# Fitting a nanobody to the helix and strands of RcsF

How can one binder satisfy both oily and polar groups on a small surface? This site on RcsF from Celerinatantimonas sets a short, leucine-bearing helix beside β-strands that mix nonpolar side chains with backbone hydrogen-bonding groups, a histidine and a lysine. All structures and outcomes here are computed, and none has been tested experimentally.

Target sequence: MKKTLLVRSVLLTATFLLSACSSQDYQVKSNLDPHNIKEYFKTSGVQVMSPHELLTHNYKVIGTIEGDSCQEKSNQPPADIVHARVDILNKAANRHADAVVFAHCISFPADNVCLSSVSCFAKAVKLLDK

Starting nanobody: QVQLVESGGGLVQAGGSLRLSCAASRSILSFLFMGWYRQAPGKQRELVADIWKNGITEYADSVKGRFTIARDNAKNTAYLQMNSLKPEDTAVYYCNALELEDDGAQLWGQGTQVTVSS

Predicted structure:
């Protein structure tokens, strides 16, 4: 009787600790080469720049754009940064941006719509010296 | 290694004011922008305000007219003046900056709790 209670307590604590990472900030090492993004997501009129590249231009800030990726069904690929950043580029084009600088991304736990979800942010600008 | 150290959070009644500070361990002129995001329990982290290297500011619609971002380049510090606080402003506030290096390294402060009681 005492041994069964100890085993139950240990298993419960172990399972609780394993599930404690249900929400986490996505730690982004730059896992997308800026050259690869420019090549894969070549959109008319929107250029991806590094922060250093942007400072070689005169520019006006349009604002911050959020892009999203959502895996709705288990037989679909997990949400990822690439799709979230494609969404950014589409939104930036609709706002007539000349360039974006990618910022951070955040992963979210499952909800009643998405089994996995990623949101990314970028700064959108108009270049004044084109 | 660059650090962002936040201060100025706390408990305040609705209609009150708080001023958040974010001190950087190096020149803030090395950032493209710096500012604040906030995250309430069960909600996504959202932009509150930022200030760009060229001095341009941006604000979330929910805080326009109530919050003001500024910086002191000599002290390597950004400030967020939060006036007319509402219970909906209750969140952890995170200082954020983007470095000018080729990779554009993201910097985050430790977060500071702001609690607005009704």
């Amino acid at each position: 009787m005492k041994k069964t209670l100890l085993v139950r307590s240990v298993l419960l604590t172990a399972t609780f600790l394993l599930s404690a990472c249900s929400s986490q900030d996505y730690q982004v090492k730059s896992n997308l080469d800026p050259h690869n993004i420019k090549e894969y997501f070549k959109t008319s009129g929107v250029q991806v720049m590094s922060p250093h590249e942007l400072l070689t231009h005169n520019y006006k800030v349009i604002g911050t754009i959020e892009g999203d990726s959502c895996q709705e069904k288990s037989n679909q690929p997990p949400a990822d940064i690439v799709h979230a950043r494609v969404d950014i580029l589409n939104k930036a084009a609709n706002r007539h941006a000349d360039a974006v600088v990618f910022a951070h991304c955040i992963s979210f736990p499952a909800d009643n719509v998405c089994l996995s979800s990623v949101s990314c942010f970028a700064k959108a600008v108009k270049l004044l010296d084109k | 290694q660059v650090q962002l150290v936040e201060s100025g959070g706390g408990l305040v009644q609705a209609g009150g004011s708080l001023r958040l500070s974010c001190a950087a361990s190096r020149s803030i002129l090395s950032f493209l922008f710096m500012g604040w995001y906030r995250q309430a329990p069960g909600k996504q982290r959202e932009l509150v305000a930022d200030i760009w290297k060229n001095g341009i500011t941006e604000y979330a619609d929910s805080v326009k007219g109530r919050f003001t971002i500024a910086r002191d380049n000599a002290k390597n510090t950004a400030y967020l003046q939060m006036n007319s606080l509402k219970p909906e402003d209750t969140a952890v506030y995170y200082c954020n900056a983007l470095e000018l290096e080729d990779d554009g390294a993201q910097l985050w402060g430790q977060g500071t709790q702001v609690t607005v009681s009704s």

Residues are numbered sequentially along each chain, not by an antibody scheme. Mutations are always in the binder, and each design is compared with its parent, the best design so far.

## CDR3 beside His104 and Pro51

What does Gln106→Tyr do, where the glutamine rests against target Ala103 and His104?

Result: The ranking holds level, and the parent stays. Tyrosine meets the same residues, so its ring seems to add little. Framework Gln44 loses touch with target Phe108.

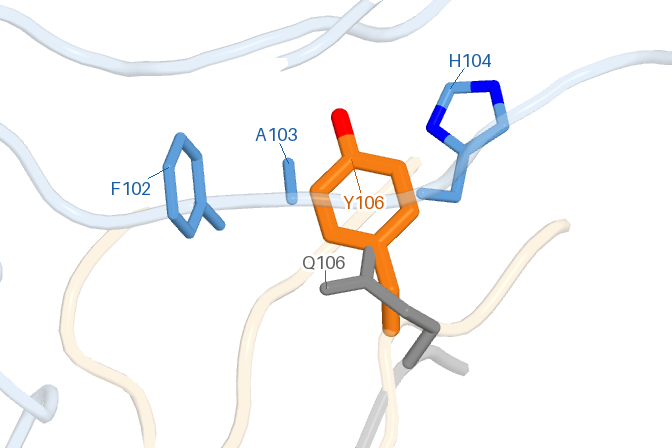
Gln106→Tyr beside target Phe102, Ala103 and His104, with the old side chain gray, the new one orange and the target blue. Dashes in these pictures mark polar contacts in a single prediction; the description keeps to bonds found in a majority of the models.

What about Gly104→Pro, at a residue that only grazes target Pro51?

Result: Predicted binding is essentially unchanged, and the mutation is dropped. Proline settles against Pro51, apparently to little benefit.

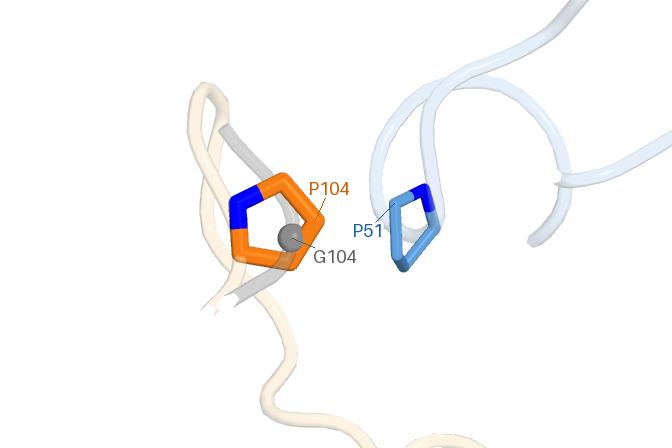
Gly104→Pro beside target Pro51.

## Around target Lys123

CDR1 Phe33 touches target Lys123, CDR2 Trp52 covers Tyr59, Val61, Lys123 and Val125, and Gly104 skims Pro51. How does Phe33→Gly/Trp52→Phe/Gly104→Ala fare?

Result: It ranks far worse, with no reliable placement on the target. Removing one ring and shrinking another may hollow out the interface, though no single mutation can be blamed.

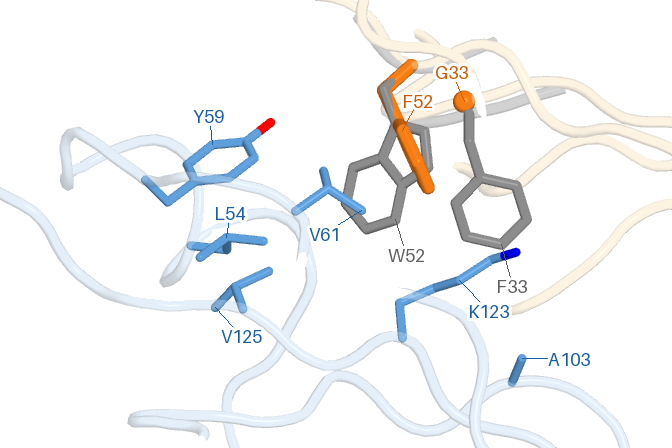
Trp52→Phe and Phe33→Gly, laid onto the parent's pose, near target Tyr59, Val61, Lys123 and Val125.

CDR2 Glu58 lies against target Gly63 and Thr64, hydrogen-bonds to Thr64's backbone and side chain, and forms a salt bridge with Lys123. What follows from Glu58→Arg?

Result: The design comes out far behind in the prediction, and its pose is uncertain. Putting a positive charge beside Lys123 probably turns attraction into repulsion.

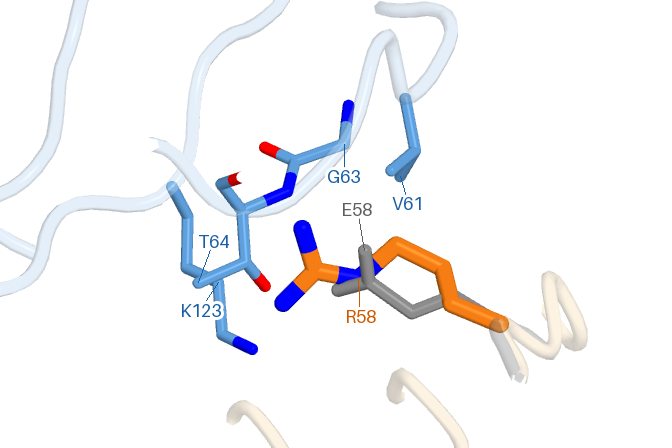
Glu58→Arg, laid onto the parent's pose, near target Val61, Gly63, Thr64 and Lys123.

## Along the target's strands

CDR1 Ser30 has no steady partner, CDR2 Ile56 leans on target Val61, and Gln106 meets Ala103 and His104. What happens with Ser30→Arg/Ile56→Asp/Gln106→Glu?

Result: The set is predicted to boost binding greatly and becomes the parent. Asp56 and Glu106 keep the old contacts while adding hydrogen bonds, Asp56 to Val61's backbone and Glu106 to His104's backbone and side chain. Binder Asn54 also gains one to Tyr59's backbone, while Arg30 finds no steady partner. Carboxylates are good acceptors for exposed backbone NH groups, a plausible explanation, but this design cannot divide the credit.

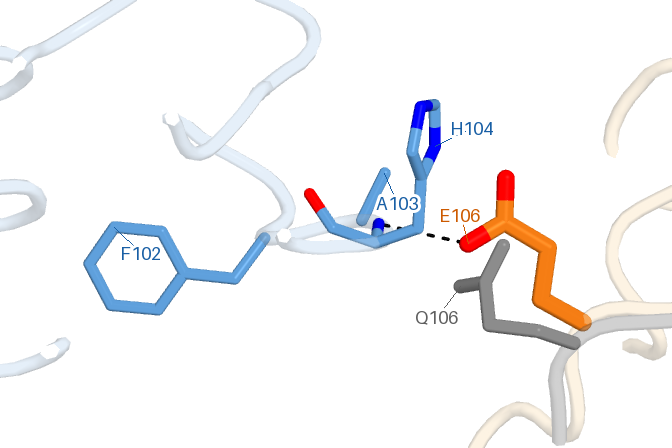
Gln106→Glu beside target Phe102, Ala103 and His104.

Phe33 lies against target Lys123. How does Phe33→Gln compare?

Result: It ranks worse. Gln33 and framework Tyr37 both gain hydrogen bonds to Lys123, but binder Leu32 loses target Leu55 and binder Leu98 loses Pro51. The ring may support neighbouring nonpolar contacts that matter more than the added bonds.

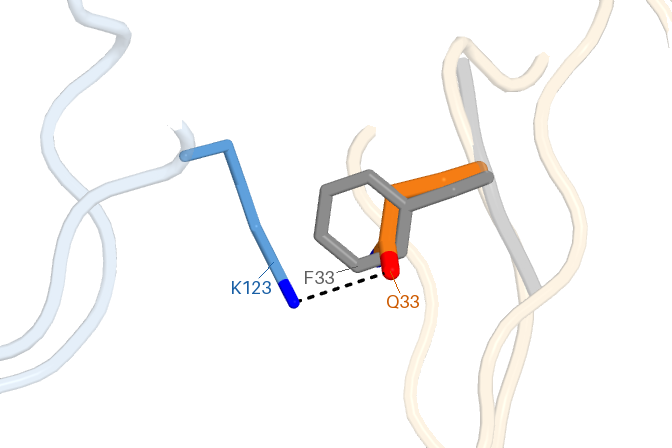
Phe33→Gln beside target Lys123.

CDR2 Asn54 touches target Tyr59 and hydrogen-bonds to its backbone. What does Asn54→Thr change?

Result: It is predicted to diminish binding. Threonine keeps the contact but loses the bond, perhaps because its hydroxyl cannot reach as far as the amide. Binder Leu32 also parts from target Leu55.

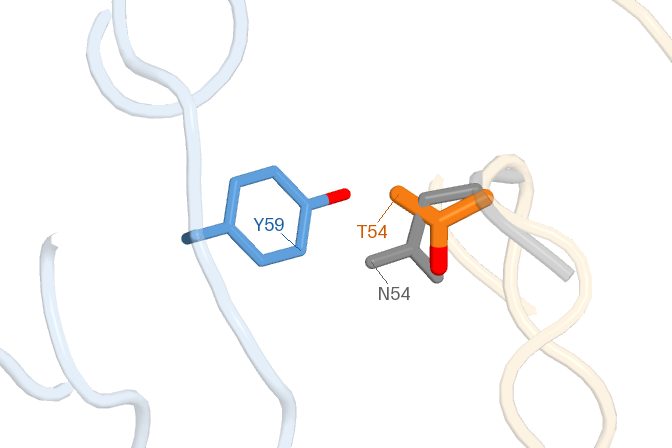
Asn54→Thr beside target Tyr59, with the old binder laid onto the new pose.

## The helix and neighbouring Val101

CDR3 Leu100 sits against target Pro51 and Leu55. What is the effect of Leu100→Val?

Result: Valine comes out ahead in the prediction and is carried forward. It touches His52 and Leu55, and its shorter side chain may fit the helix more snugly.

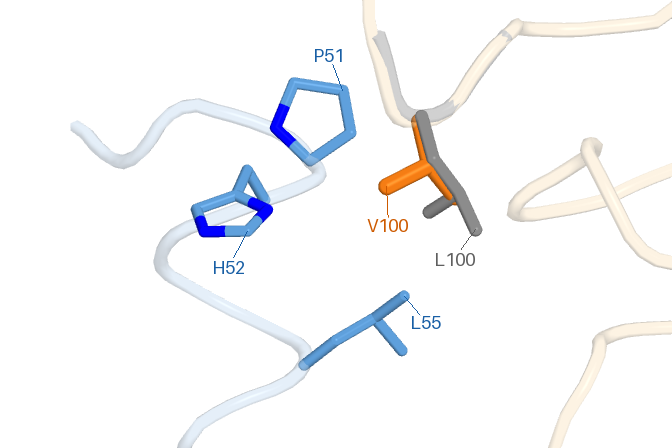
Leu100→Val beside target Pro51, His52 and Leu55.

CDR1 Leu32 nestles among target Pro51, Leu54, Leu55 and Val101. How does Leu32→Phe fare?

Result: The design ranks worse. Its partners are the same, so the contacts do not explain the drop, though the rigid ring may be an awkward fit.

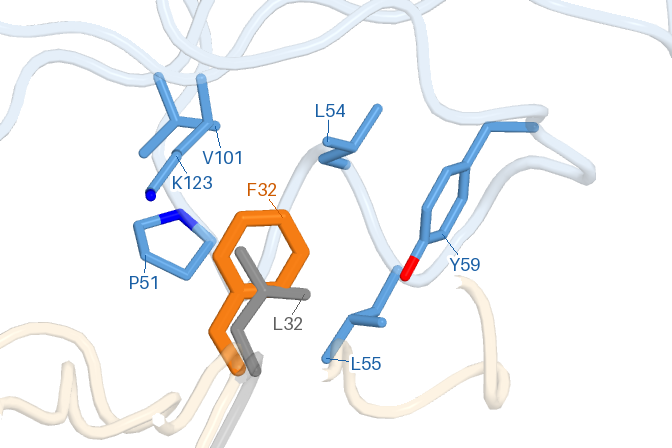
Leu32→Phe near target Pro51, Leu54, Leu55 and Val101.

CDR3 Leu98 touches target Pro51. What does Leu98→Ile bring?

Result: The prediction hardly moves, although isoleucine also reaches Ala103. The parent keeps leucine.

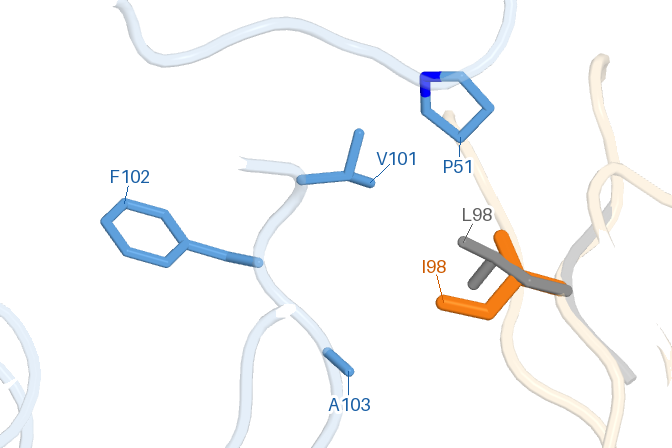
Leu98→Ile near target Pro51, Val101 and Ala103.

And Leu98→Met, at that same contact with Pro51?

Result: Methionine is predicted to boost binding and joins the parent. It spans Pro51, Val101 and Ala103. A long, unbranched chain probably fills the space between helix and strand better than either branched one.

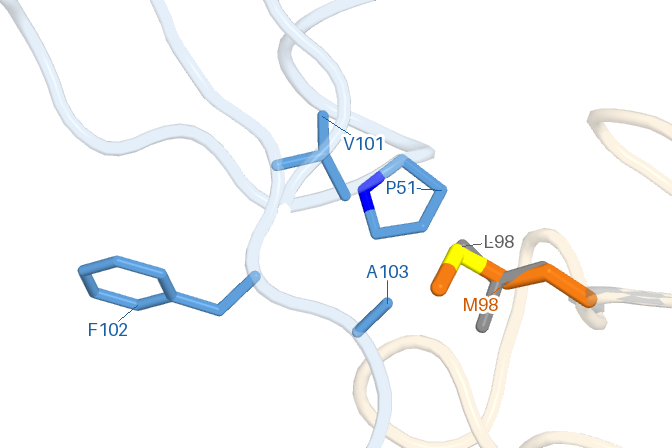
Leu98→Met near target Pro51, Val101 and Ala103.

## The strands from Tyr59 to His104

Trp52 covers target Tyr59, Val61, Lys123 and Val125, while Asn54 and Glu106 hydrogen-bond to Tyr59 and His104 respectively. What does Trp52→Phe/Asn54→Met/Glu106→Met do?

Result: It comes out behind in the prediction. Phe52 retains only Val61 and Lys123, and the methionines keep their neighbours but lose the hydrogen bonds. Any of these losses could contribute.

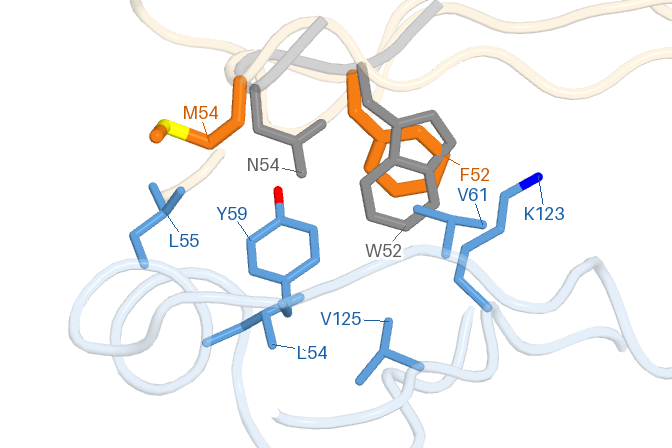
Trp52→Phe and Asn54→Met near target Tyr59, Val61, Lys123 and Val125.

Asp56 touches target Val61 and bonds to its backbone. What happens when Asp56→Ile restores the starting residue?

Result: The reversion ranks worse. Isoleucine still touches Val61 but cannot make the hydrogen bond. This isolates position 56 and suggests that aspartate supplied part of the earlier triple mutation's gain.

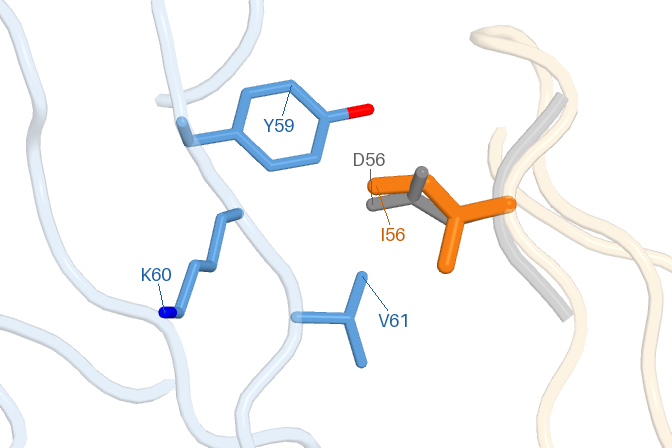
Asp56→Ile near target Tyr59, Lys60 and Val61, with the old binder laid onto the new pose.

## Beside target Leu55 and His52

CDR2 Lys53 rests on target Leu55. Does Lys53→Arg matter?

Result: The ranking is about the same, so lysine stays. Arginine keeps the contact, presumably through a similar hydrocarbon stem.

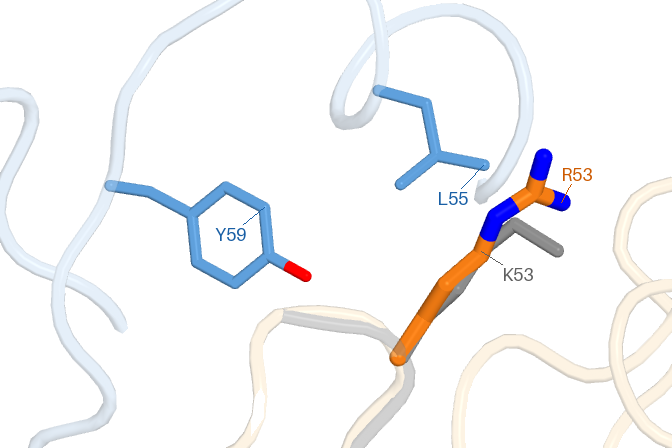
Lys53→Arg near target Leu55 and Tyr59.

CDR3 Glu101 just brushes target His52. What comes of Glu101→Tyr?

Result: The design draws level with the parent and is not kept. Tyrosine lies against His52, and binder Val100 gains a backbone-to-backbone hydrogen bond with that histidine. Binder Leu32 loses target Val101, which may offset these gains.

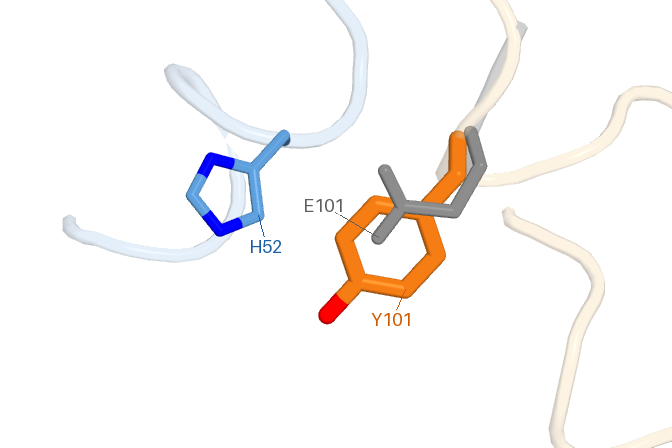
Glu101→Tyr beside target His52.

## Between target Thr64 and Lys123

Glu58 still touches target Gly63, bonds to Thr64 and pairs with Lys123. How does Glu58→Arg fare in the current parent?

Result: It is predicted to diminish binding, though this time a pose holds. Arginine shifts to Val61 and Ile62, bonding to Ile62's backbone. That apparently cannot replace the salt bridge and the bonds to Thr64.

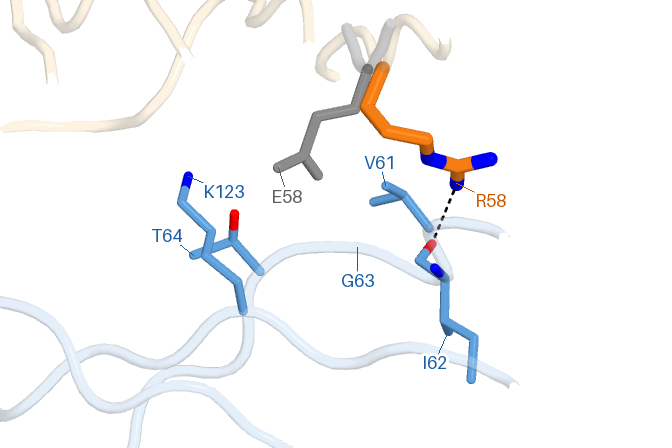
Glu58→Arg near target Val61, Ile62, Gly63, Thr64 and Lys123.

## What this target favors

The best design carries Ser30→Arg/Ile56→Asp/Leu98→Met/Leu100→Val/Gln106→Glu. It ranks far better than the start, and its interface is predicted with confidence.

Final nanobody: QVQLVESGGGLVQAGGSLRLSCAASRSILRFLFMGWYRQAPGKQRELVADIWKNGDTEYADSVKGRFTIARDNAKNTAYLQMNSLKPEDTAVYYCNAMEVEDDGAELWGQGTQVTVSS

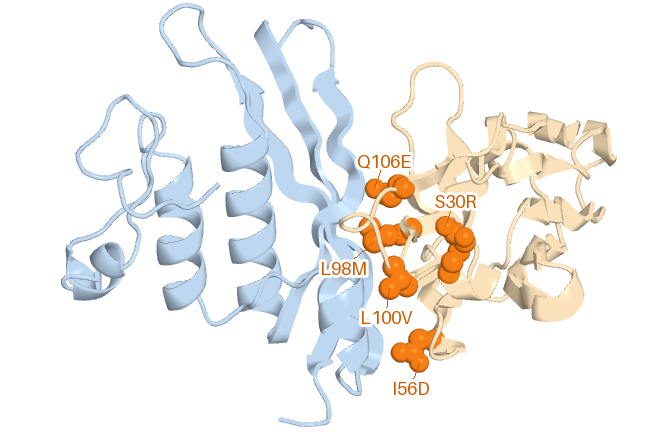
The final complex, with the target pale blue, the binder pale orange and the side chains that differ from the start as orange spheres.

Around the target's helix, the predictions favor well-fitted nonpolar side chains on the binder: leucine at 32, methionine at 98 and valine at 100. Along the strands, they favor polar groups that reach the backbone, with Asn54 bonding to target Tyr59 and Asp56 to Val61. Glu106 bonds similarly to His104, though its contribution was never isolated.

Target Lys123 appears best served by the binder's acidic Glu58 and Asp50, with aromatic Phe33 and Trp52 alongside, although Asp50 was never varied and Trp52 changed only in combinations. The predictions argue against arginine at binder position 58, phenylalanine at 32, glutamine at 33 and mutations that give up the backbone bonds at 54 or 56. Extra contact from binder positions 101 and 104 brings no clear predicted gain.